Interviewer: The target is Ribonuclease H, with the sequence MKVTIYTDGAARGNPDGPGGYGTILSYIDSTGVEHIREYSGGYKKTTNNRMELMAAIVGLEALTKPCVVTLYSDSQYVVKAFNEHWLDGWIKKGWKRGKNEPVKNVDLWKRLLAAKNQHDVTFCWVKGHDGHPQNERCDVLATTAADGGNLADDNVVE

The starting binder is QISALESFLKAIDTKLKQVGGKDRAAVQELVDEPAGFYTRAELEEIAAILKEKYGITVTLEDQ

Structure prediction before any mutation:
Amino acid sequence: MKVTIYTDGAARGNPDGPGGYGTILSYIDSTGVEHIREYSGGYKKTTNNRMELMAAIVGLEALTKPCVVTLYSDSQYVVKAFNEHWLDGWIKKGWKRGKNEPVKNVDLWKRLLAAKNQHDVTFCWVKGHDGHPQNERCDVLATTAADGGNLADDNVVE
Amino acid sequence: QISALESFLKAIDTKLKQVGGKDRAAVQELVDEPAGFYTRAELEEIAAILKEKYGITVTLEDQ
Repeated sequence: MKVTIYTDGAARGNPDGPGGYGTILSYIDSTGVEHIREYSGGYKKTTNNRMELMAAIVGLEALTKPCVVTLYSDSQYVVKAFNEHWLDGWIKKGWKRGKNEPVKNVDLWKRLLAAKNQHDVTFCWVKGHDGHPQNERCDVLATTAADGGNLADDNVVE
Repeated sequence: QISALESFLKAIDTKLKQVGGKDRAAVQELVDEPAGFYTRAELEEIAAILKEKYGITVTLEDQ
């Protein structure tokens, strides 16, 4: 089954302000009908990079069986980690980089990798705010969640 | 957002037009196709509506 995932993250005072993610899953069935599911969530204190990671995690975790996935993100942090093989290097070195510095956001990277490994995923970069309707909707979902009144704690585990 | 329910009903109507009438096997195929995309609860809701509105009983995969 082929699924397209659109993602966006937002932060309102990086690193210590509220943030949110927006995620849209799209599937076109054998009759040509499009099926859409939307996800969002807001956090009291988080970063843009963590919200970009959460958007991808939520999308992949929502799929309950192996899928062929194209995932769009405007985050070079997310896309290059897979497409330029940063993750492969981090895993080989025990989640270290450079002069044995810990990789940031390892908790979410491990979660994203576990979710990605359940599927056949292609990560595609898109330019943010370039008039793509589903990316614009993801931005609205992310920013609405960040500005909402029902924010969760981002429990970072280093 | 237009619910997943509306998309399923549109797909069912489209398929039934293609096959020229009620066809349980064709409807079952459409329910099985997006199994990884929807939750079990969503699929149960679809199955209930298929039975009530179309008189078609479908089976859902076990966990």

Designer: Every structure and every change in binding described here comes from computation, not from measurement.

Interviewer: What happens with tryptophan in place of the binder's Phe37?

Designer: The mutant is predicted to bind more weakly. Phe37, in the second helix, nestles among the target's Met1, Val3, Leu25, Ser26, Tyr27, His35 and Arg37. With tryptophan, no reliable bound arrangement emerges, perhaps because the larger ring does not fit. The starting design remains the current lead.

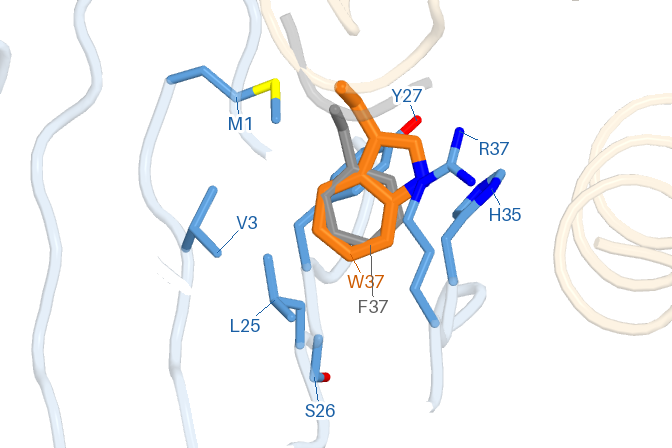
Tryptophan in place of Phe37, near the target's Val3, Leu25 and Tyr27, with the old side chain gray, the new one orange and target residues blue. Throughout, dashed lines are the polar contacts of just the one model drawn; the text follows the consensus of the predictions, so the two can differ.

Interviewer: And leucine in place of Pro34, in the same helix?

Designer: A large predicted gain, making this the current lead. Proline rests against the target's Tyr27, while leucine reaches both Tyr27 and His35. The binder's Ala35 also gains a backbone hydrogen bond to the target's Thr64, though Phe8 and Tyr38 each give up some packing. Leucine probably covers the aromatic surface better, and it restores the backbone NH that proline lacks.

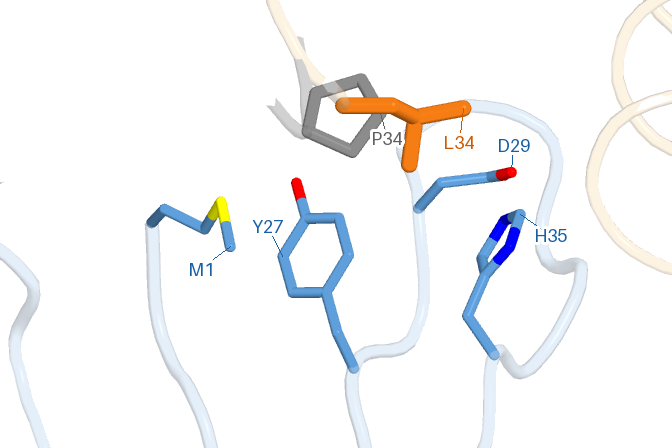
Leucine in place of Pro34, with the target's Tyr27 and His35.

Interviewer: What about alanine in place of Ser7, in the first helix?

Designer: Predicted binding is essentially unchanged, so serine stays. Alanine still touches the target's His35 but cannot make serine's hydrogen bond to the backbone of the target's Glu34. A salt bridge from the binder's Glu61 to the target's Lys65 also disappears. Neither link seems to matter much.

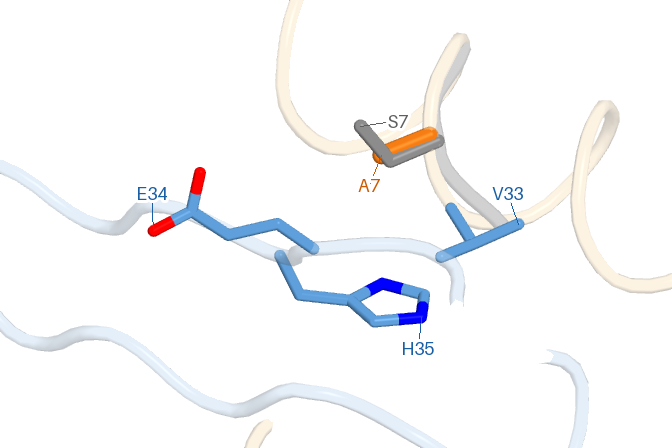
Alanine in place of Ser7, beside the target's Glu34 and His35.

Interviewer: Suppose phenylalanine replaces Leu30, asparagine replaces Glu33 and tyrosine replaces Glu42.

Designer: That mutant is predicted to bind much more weakly. Glu33, in the second helix, hydrogen-bonds to the target's Tyr27 and to both the side chain and backbone of Ser30, whereas asparagine only grazes the target's Met1 and Tyr27. In the third helix, Tyr42 forfeits glutamate's salt bridge to the target's Arg37. Phe30 keeps leucine's contact with the target's Thr31 and adds Asp29. The lost polar links are plausible causes, but this mutant cannot separate them.

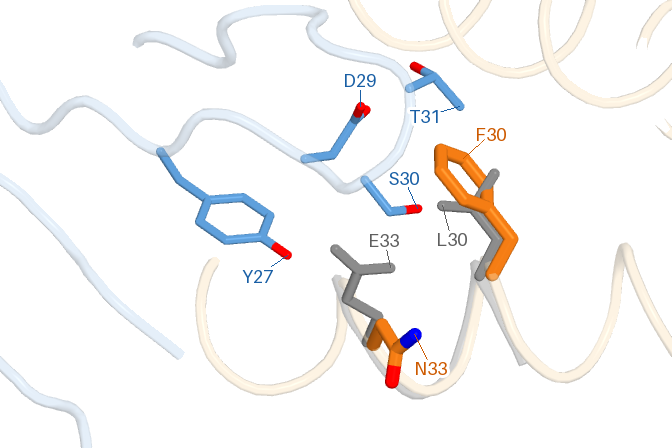
Asparagine in place of Glu33 and phenylalanine in place of Leu30, with the target's Tyr27, Asp29, Ser30 and Thr31.

Interviewer: How about valine in place of Glu33, proline in place of Phe37 and aspartate in place of Glu42?

Designer: The predicted loss is large, and the binder has no dependable placement on the target. Valine cannot supply glutamate's hydrogen bonds, proline removes the aromatic ring and may distort the helix, and aspartate has less reach toward the target's Arg37. Any of these could contribute.

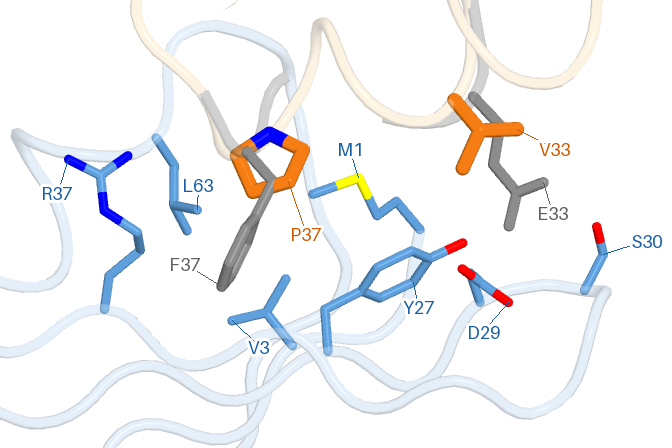
Proline in place of Phe37 and valine in place of Glu33, laid onto the earlier design's pose near the target's Val3, Tyr27 and Ser30.

Interviewer: Take proline in place of Ala35, glutamine in place of Phe37 and valine in place of Thr39.

Designer: Binding is predicted to be far weaker, again without a trustworthy complex. Proline may disturb the backbone that bonds to the target's Thr64, and glutamine puts a polar group in phenylalanine's largely hydrophobic site. Thr39, in a loop, only skims the target's Arg37 to begin with. The individual effects remain unknown.

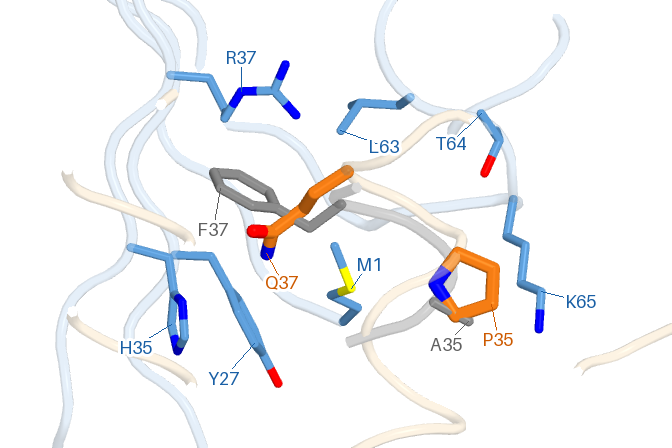
Glutamine in place of Phe37 and proline in place of Ala35, laid onto the earlier design's pose near the target's Tyr27, His35 and Thr64.

Interviewer: What comes of phenylalanine in place of Leu30, threonine in place of Glu33 and aspartate in place of Ala35?

Designer: A large predicted loss. Asp35 forms a salt bridge with the target's Lys65 but drops alanine's backbone bond to Thr64. Thr33 makes none of glutamate's hydrogen bonds, Phe30 shifts from the target's Thr31 to Asp29, and Leu34 leaves the target's Tyr27. The new charge pair apparently cannot make up for all that.

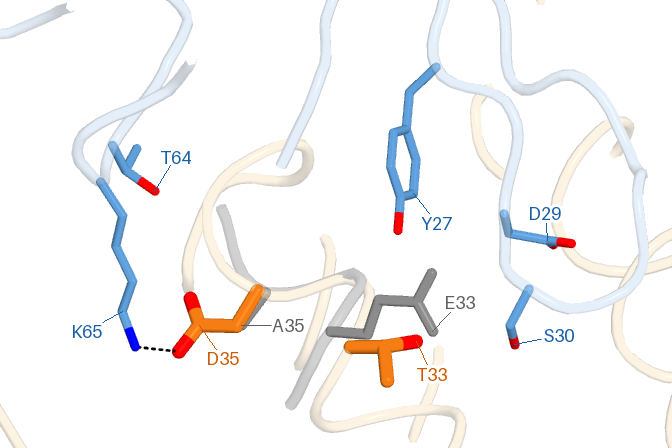
Threonine in place of Glu33 and aspartate in place of Ala35, with the target's Tyr27, Ser30, Thr64 and Lys65.

Interviewer: In the first helix, what about proline in place of Ala4, alanine in place of Ser7 and isoleucine in place of Thr14?

Designer: This mutant is predicted to bind more tightly and becomes the current lead, carrying all three mutations. Pro4 brushes the target's His35, Ile36 and Arg37, where alanine had no lasting contact. Ile14 meets the target's Thr31 as threonine did, but with a more hydrophobic surface. The binder's Gln1 now lies against the target's Ile36 and hydrogen-bonds to Glu38, while Ala7 and the backbone of Phe37 each lose a hydrogen bond. Since Ala7 alone was neutral, the gain presumably involves Pro4, Ile14 or the combination.

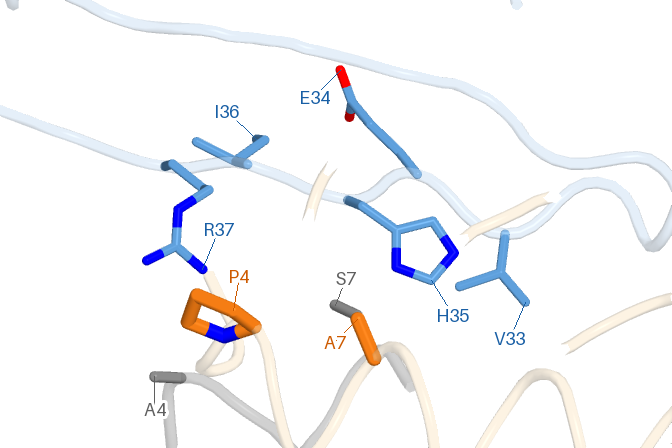
Alanine in place of Ser7 and proline in place of Ala4, along the target's Glu34, His35, Ile36 and Arg37.

Interviewer: And tyrosine in place of Glu33, leucine in place of Phe37 and aspartate in place of Glu61?

Designer: Much weaker binding is predicted. Tyr33 loses the hydrogen bonds to the target's Tyr27 and Ser30. Leu37 still packs against the target's Met1 and Tyr27, but no longer against Val3, Leu25 or the rest of that site. Asp61 gains a salt bridge to the target's Lys65, which seems poor compensation.

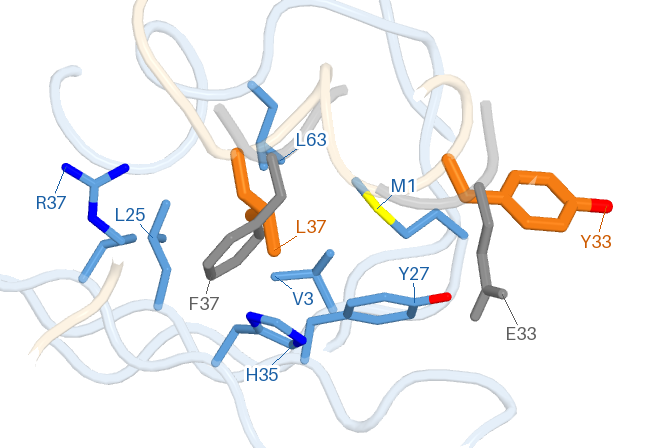
Leucine in place of Phe37 and tyrosine in place of Glu33, with the target's Met1, Val3, Leu25 and Tyr27.

Interviewer: What does leucine do in place of Ile49, in the third helix?

Designer: It brings a predicted loss. Neither residue has a steady contact with the target. Elsewhere, Gln1 lets go of the target's Ile36 and Glu38, while Phe37 and Tyr38 regain contacts with the target's Arg37. Altered packing within the binder might be responsible, but the contacts give no direct explanation.

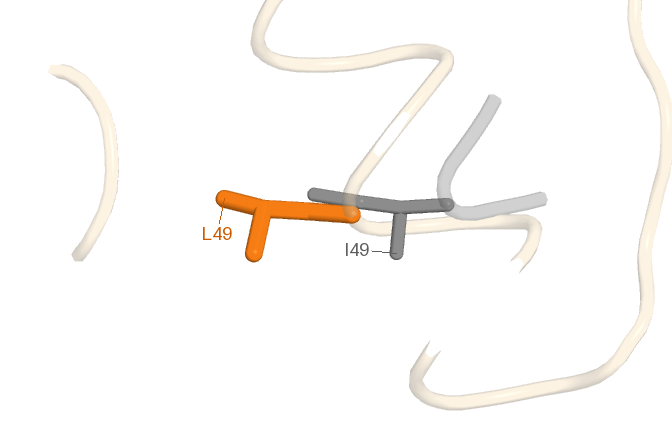
Leucine in place of Ile49, with no target residue close enough to draw.

Interviewer: Consider lysine in place of Glu33, tyrosine in place of Phe37 and glutamine in place of Glu61.

Designer: The prediction is a large loss, with no convincing docked structure. Lysine reverses the charge at a hydrogen-bond acceptor, and tyrosine adds a hydroxyl that may be hard to bury. Glu61 hardly reaches the target's Lys65, so it seems the least likely cause, though none is isolated.

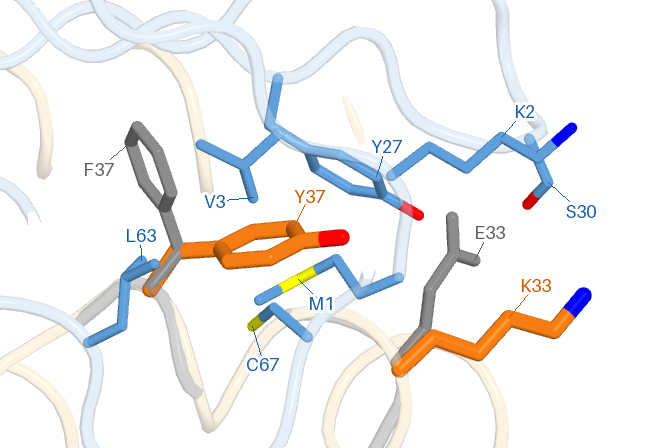
Tyrosine in place of Phe37 and lysine in place of Glu33, laid onto the earlier design's pose near the target's Val3, Tyr27 and Ser30.

Interviewer: And arginine in place of Lys53?

Designer: Predicted binding stays about level, and lysine is kept. This third-helix position holds its positive charge and engages the target with neither side chain.

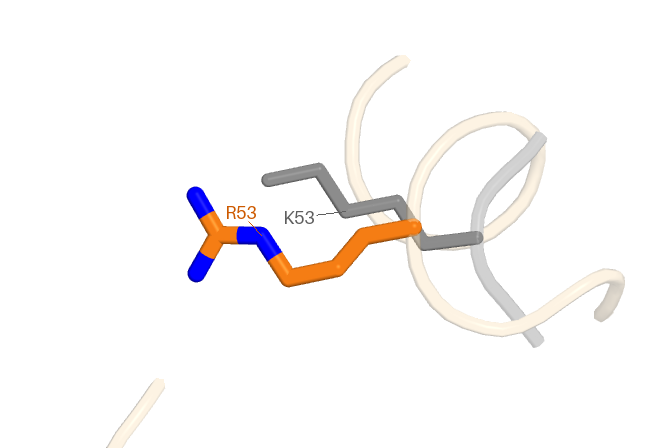
Arginine in place of Lys53, with no target residue within drawing range.

Interviewer: What about asparagine in place of Glu33, by itself?

Designer: It is predicted to bind far more weakly. The hydrogen bonds to the target's Tyr27 and Ser30 vanish, along with the packing against Asp29 and Ser30. This isolates position 33. Since asparagine, threonine and tyrosine all fail to rebuild those bonds, the site appears to need glutamate's particular reach and carboxylate, beyond mere polarity.

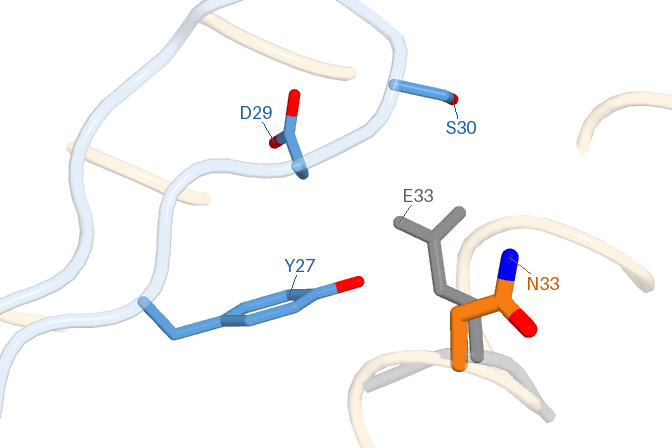
Asparagine in place of Glu33, facing the target's Tyr27, Asp29 and Ser30.

Interviewer: How does the binder fare with lysine in place of Ala7, alanine in place of Gly36 and glutamate in place of Ala41?

Designer: Predicted binding weakens. Lys7 trades the target's His35 for Val33 and a hydrogen bond to the Glu34 backbone. Ala36, in the second helix, keeps glycine's backbone bonds to the target's Thr64 and also touches Lys65. Position 41 stays off the interface. Gln1 loses its contacts, which may matter, but no single cause stands out.

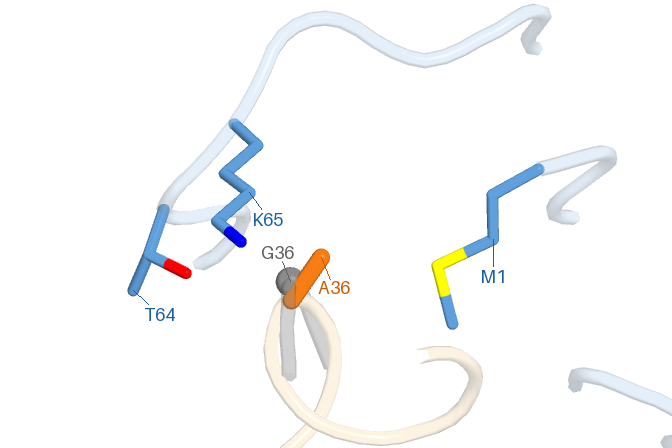
Alanine in place of Gly36, beside the target's Thr64 and Lys65.

Interviewer: And glutamate in place of Asp13?

Designer: No real change is predicted, so aspartate remains. Both are acidic, and neither makes persistent contact with the target from this spot in the first helix.

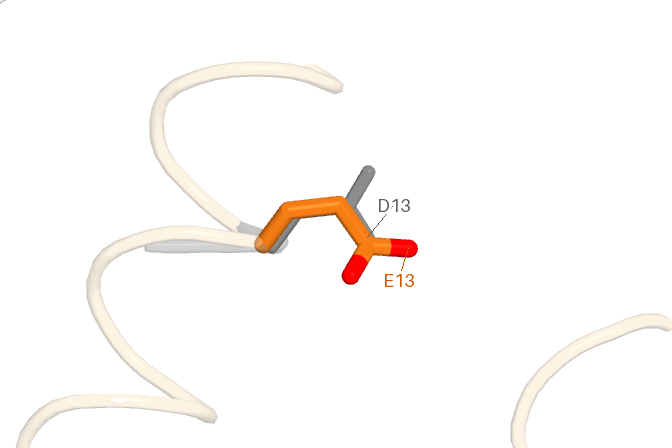
Glutamate in place of Asp13, with no target residue near enough to show.

Interviewer: Suppose leucine replaces Phe8, and isoleucine replaces both Glu33 and Tyr38.

Designer: A large loss is predicted, and the binding arrangement becomes uncertain. Isoleucine can replace neither Glu33's hydrogen bonds nor the one from Tyr38, in the loop, to the target's His35. Phe8 only grazes that histidine. Losing Glu33 could be enough, so this says little about the other two.

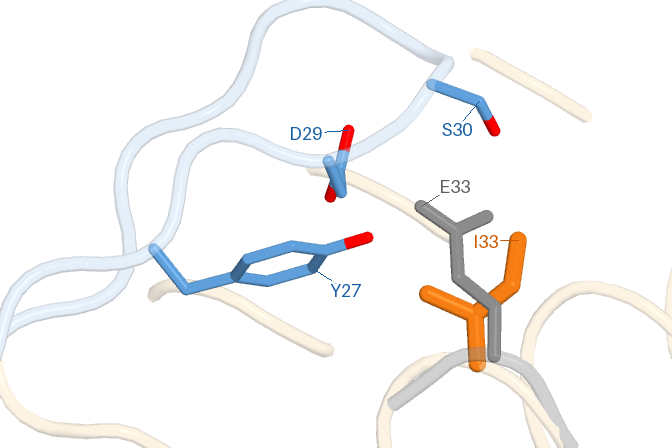
Isoleucine in place of Glu33, laid onto the earlier design's pose near the target's Tyr27, Asp29 and Ser30.

Interviewer: What about phenylalanine in place of Ala7, valine in place of Gly36 and tyrosine in place of Glu61?

Designer: The mutant is predicted to bind more weakly. Val36 leans on the target's Met1 and Lys65, but the backbone bonds from positions 35 and 36 to the target's Thr64 are gone, possibly because a branched side chain hinders close approach. Phe7 adds the target's Ile36 to His35, Tyr61 finds no stable partner, and Gln1 again detaches. The mutations' separate effects are unresolved.

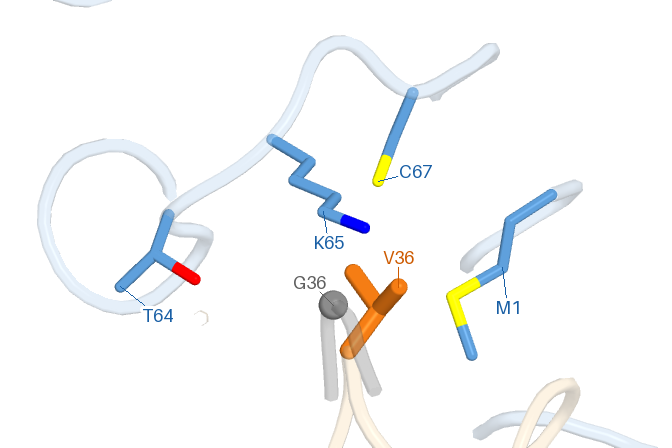
Valine in place of Gly36, with the target's Met1, Thr64 and Lys65.

Interviewer: Which design comes out best overall?

Designer: The current lead, with Pro4, Ala7, Ile14 and Leu34. It is predicted to bind much more tightly than the start, with a confidently modelled interface. Its sequence is QISPLEAFLKAIDIKLKQVGGKDRAAVQELVDELAGFYTRAELEEIAAILKEKYGITVTLEDQ

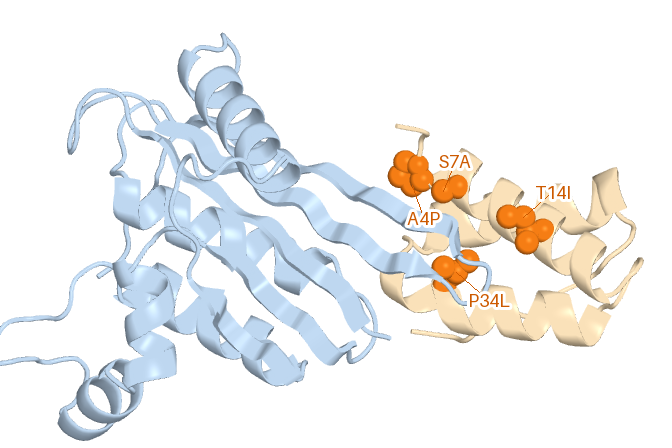
The whole final complex, with the target pale blue, the binder pale orange and the side chains that differ from the start as orange spheres.

Interviewer: So what does this target want from a binder?

Designer: The predictions favor a second helix with glutamate at 33 bonding to the target's Tyr27 and Ser30, leucine at 34 covering Tyr27 and His35, and phenylalanine at 37 filling the site around Val3 and Leu25. They also lean toward glycine at 36, with its backbone against the target's Thr64, though that evidence comes from combined mutations.

Around this core, the best model has Tyr38 bonding to the target's His35 and Glu42 pairing with its Arg37. Pro4, Ala7 and Ile14 are favored as a set, while positions 13 and 53 tolerate like-charged swaps.

The predictions argue against replacing Glu33, enlarging Phe37 to tryptophan, or giving up core contacts for a salt bridge to the target's Lys65. They also favor keeping Ile49, even though it has no steady contact with the target.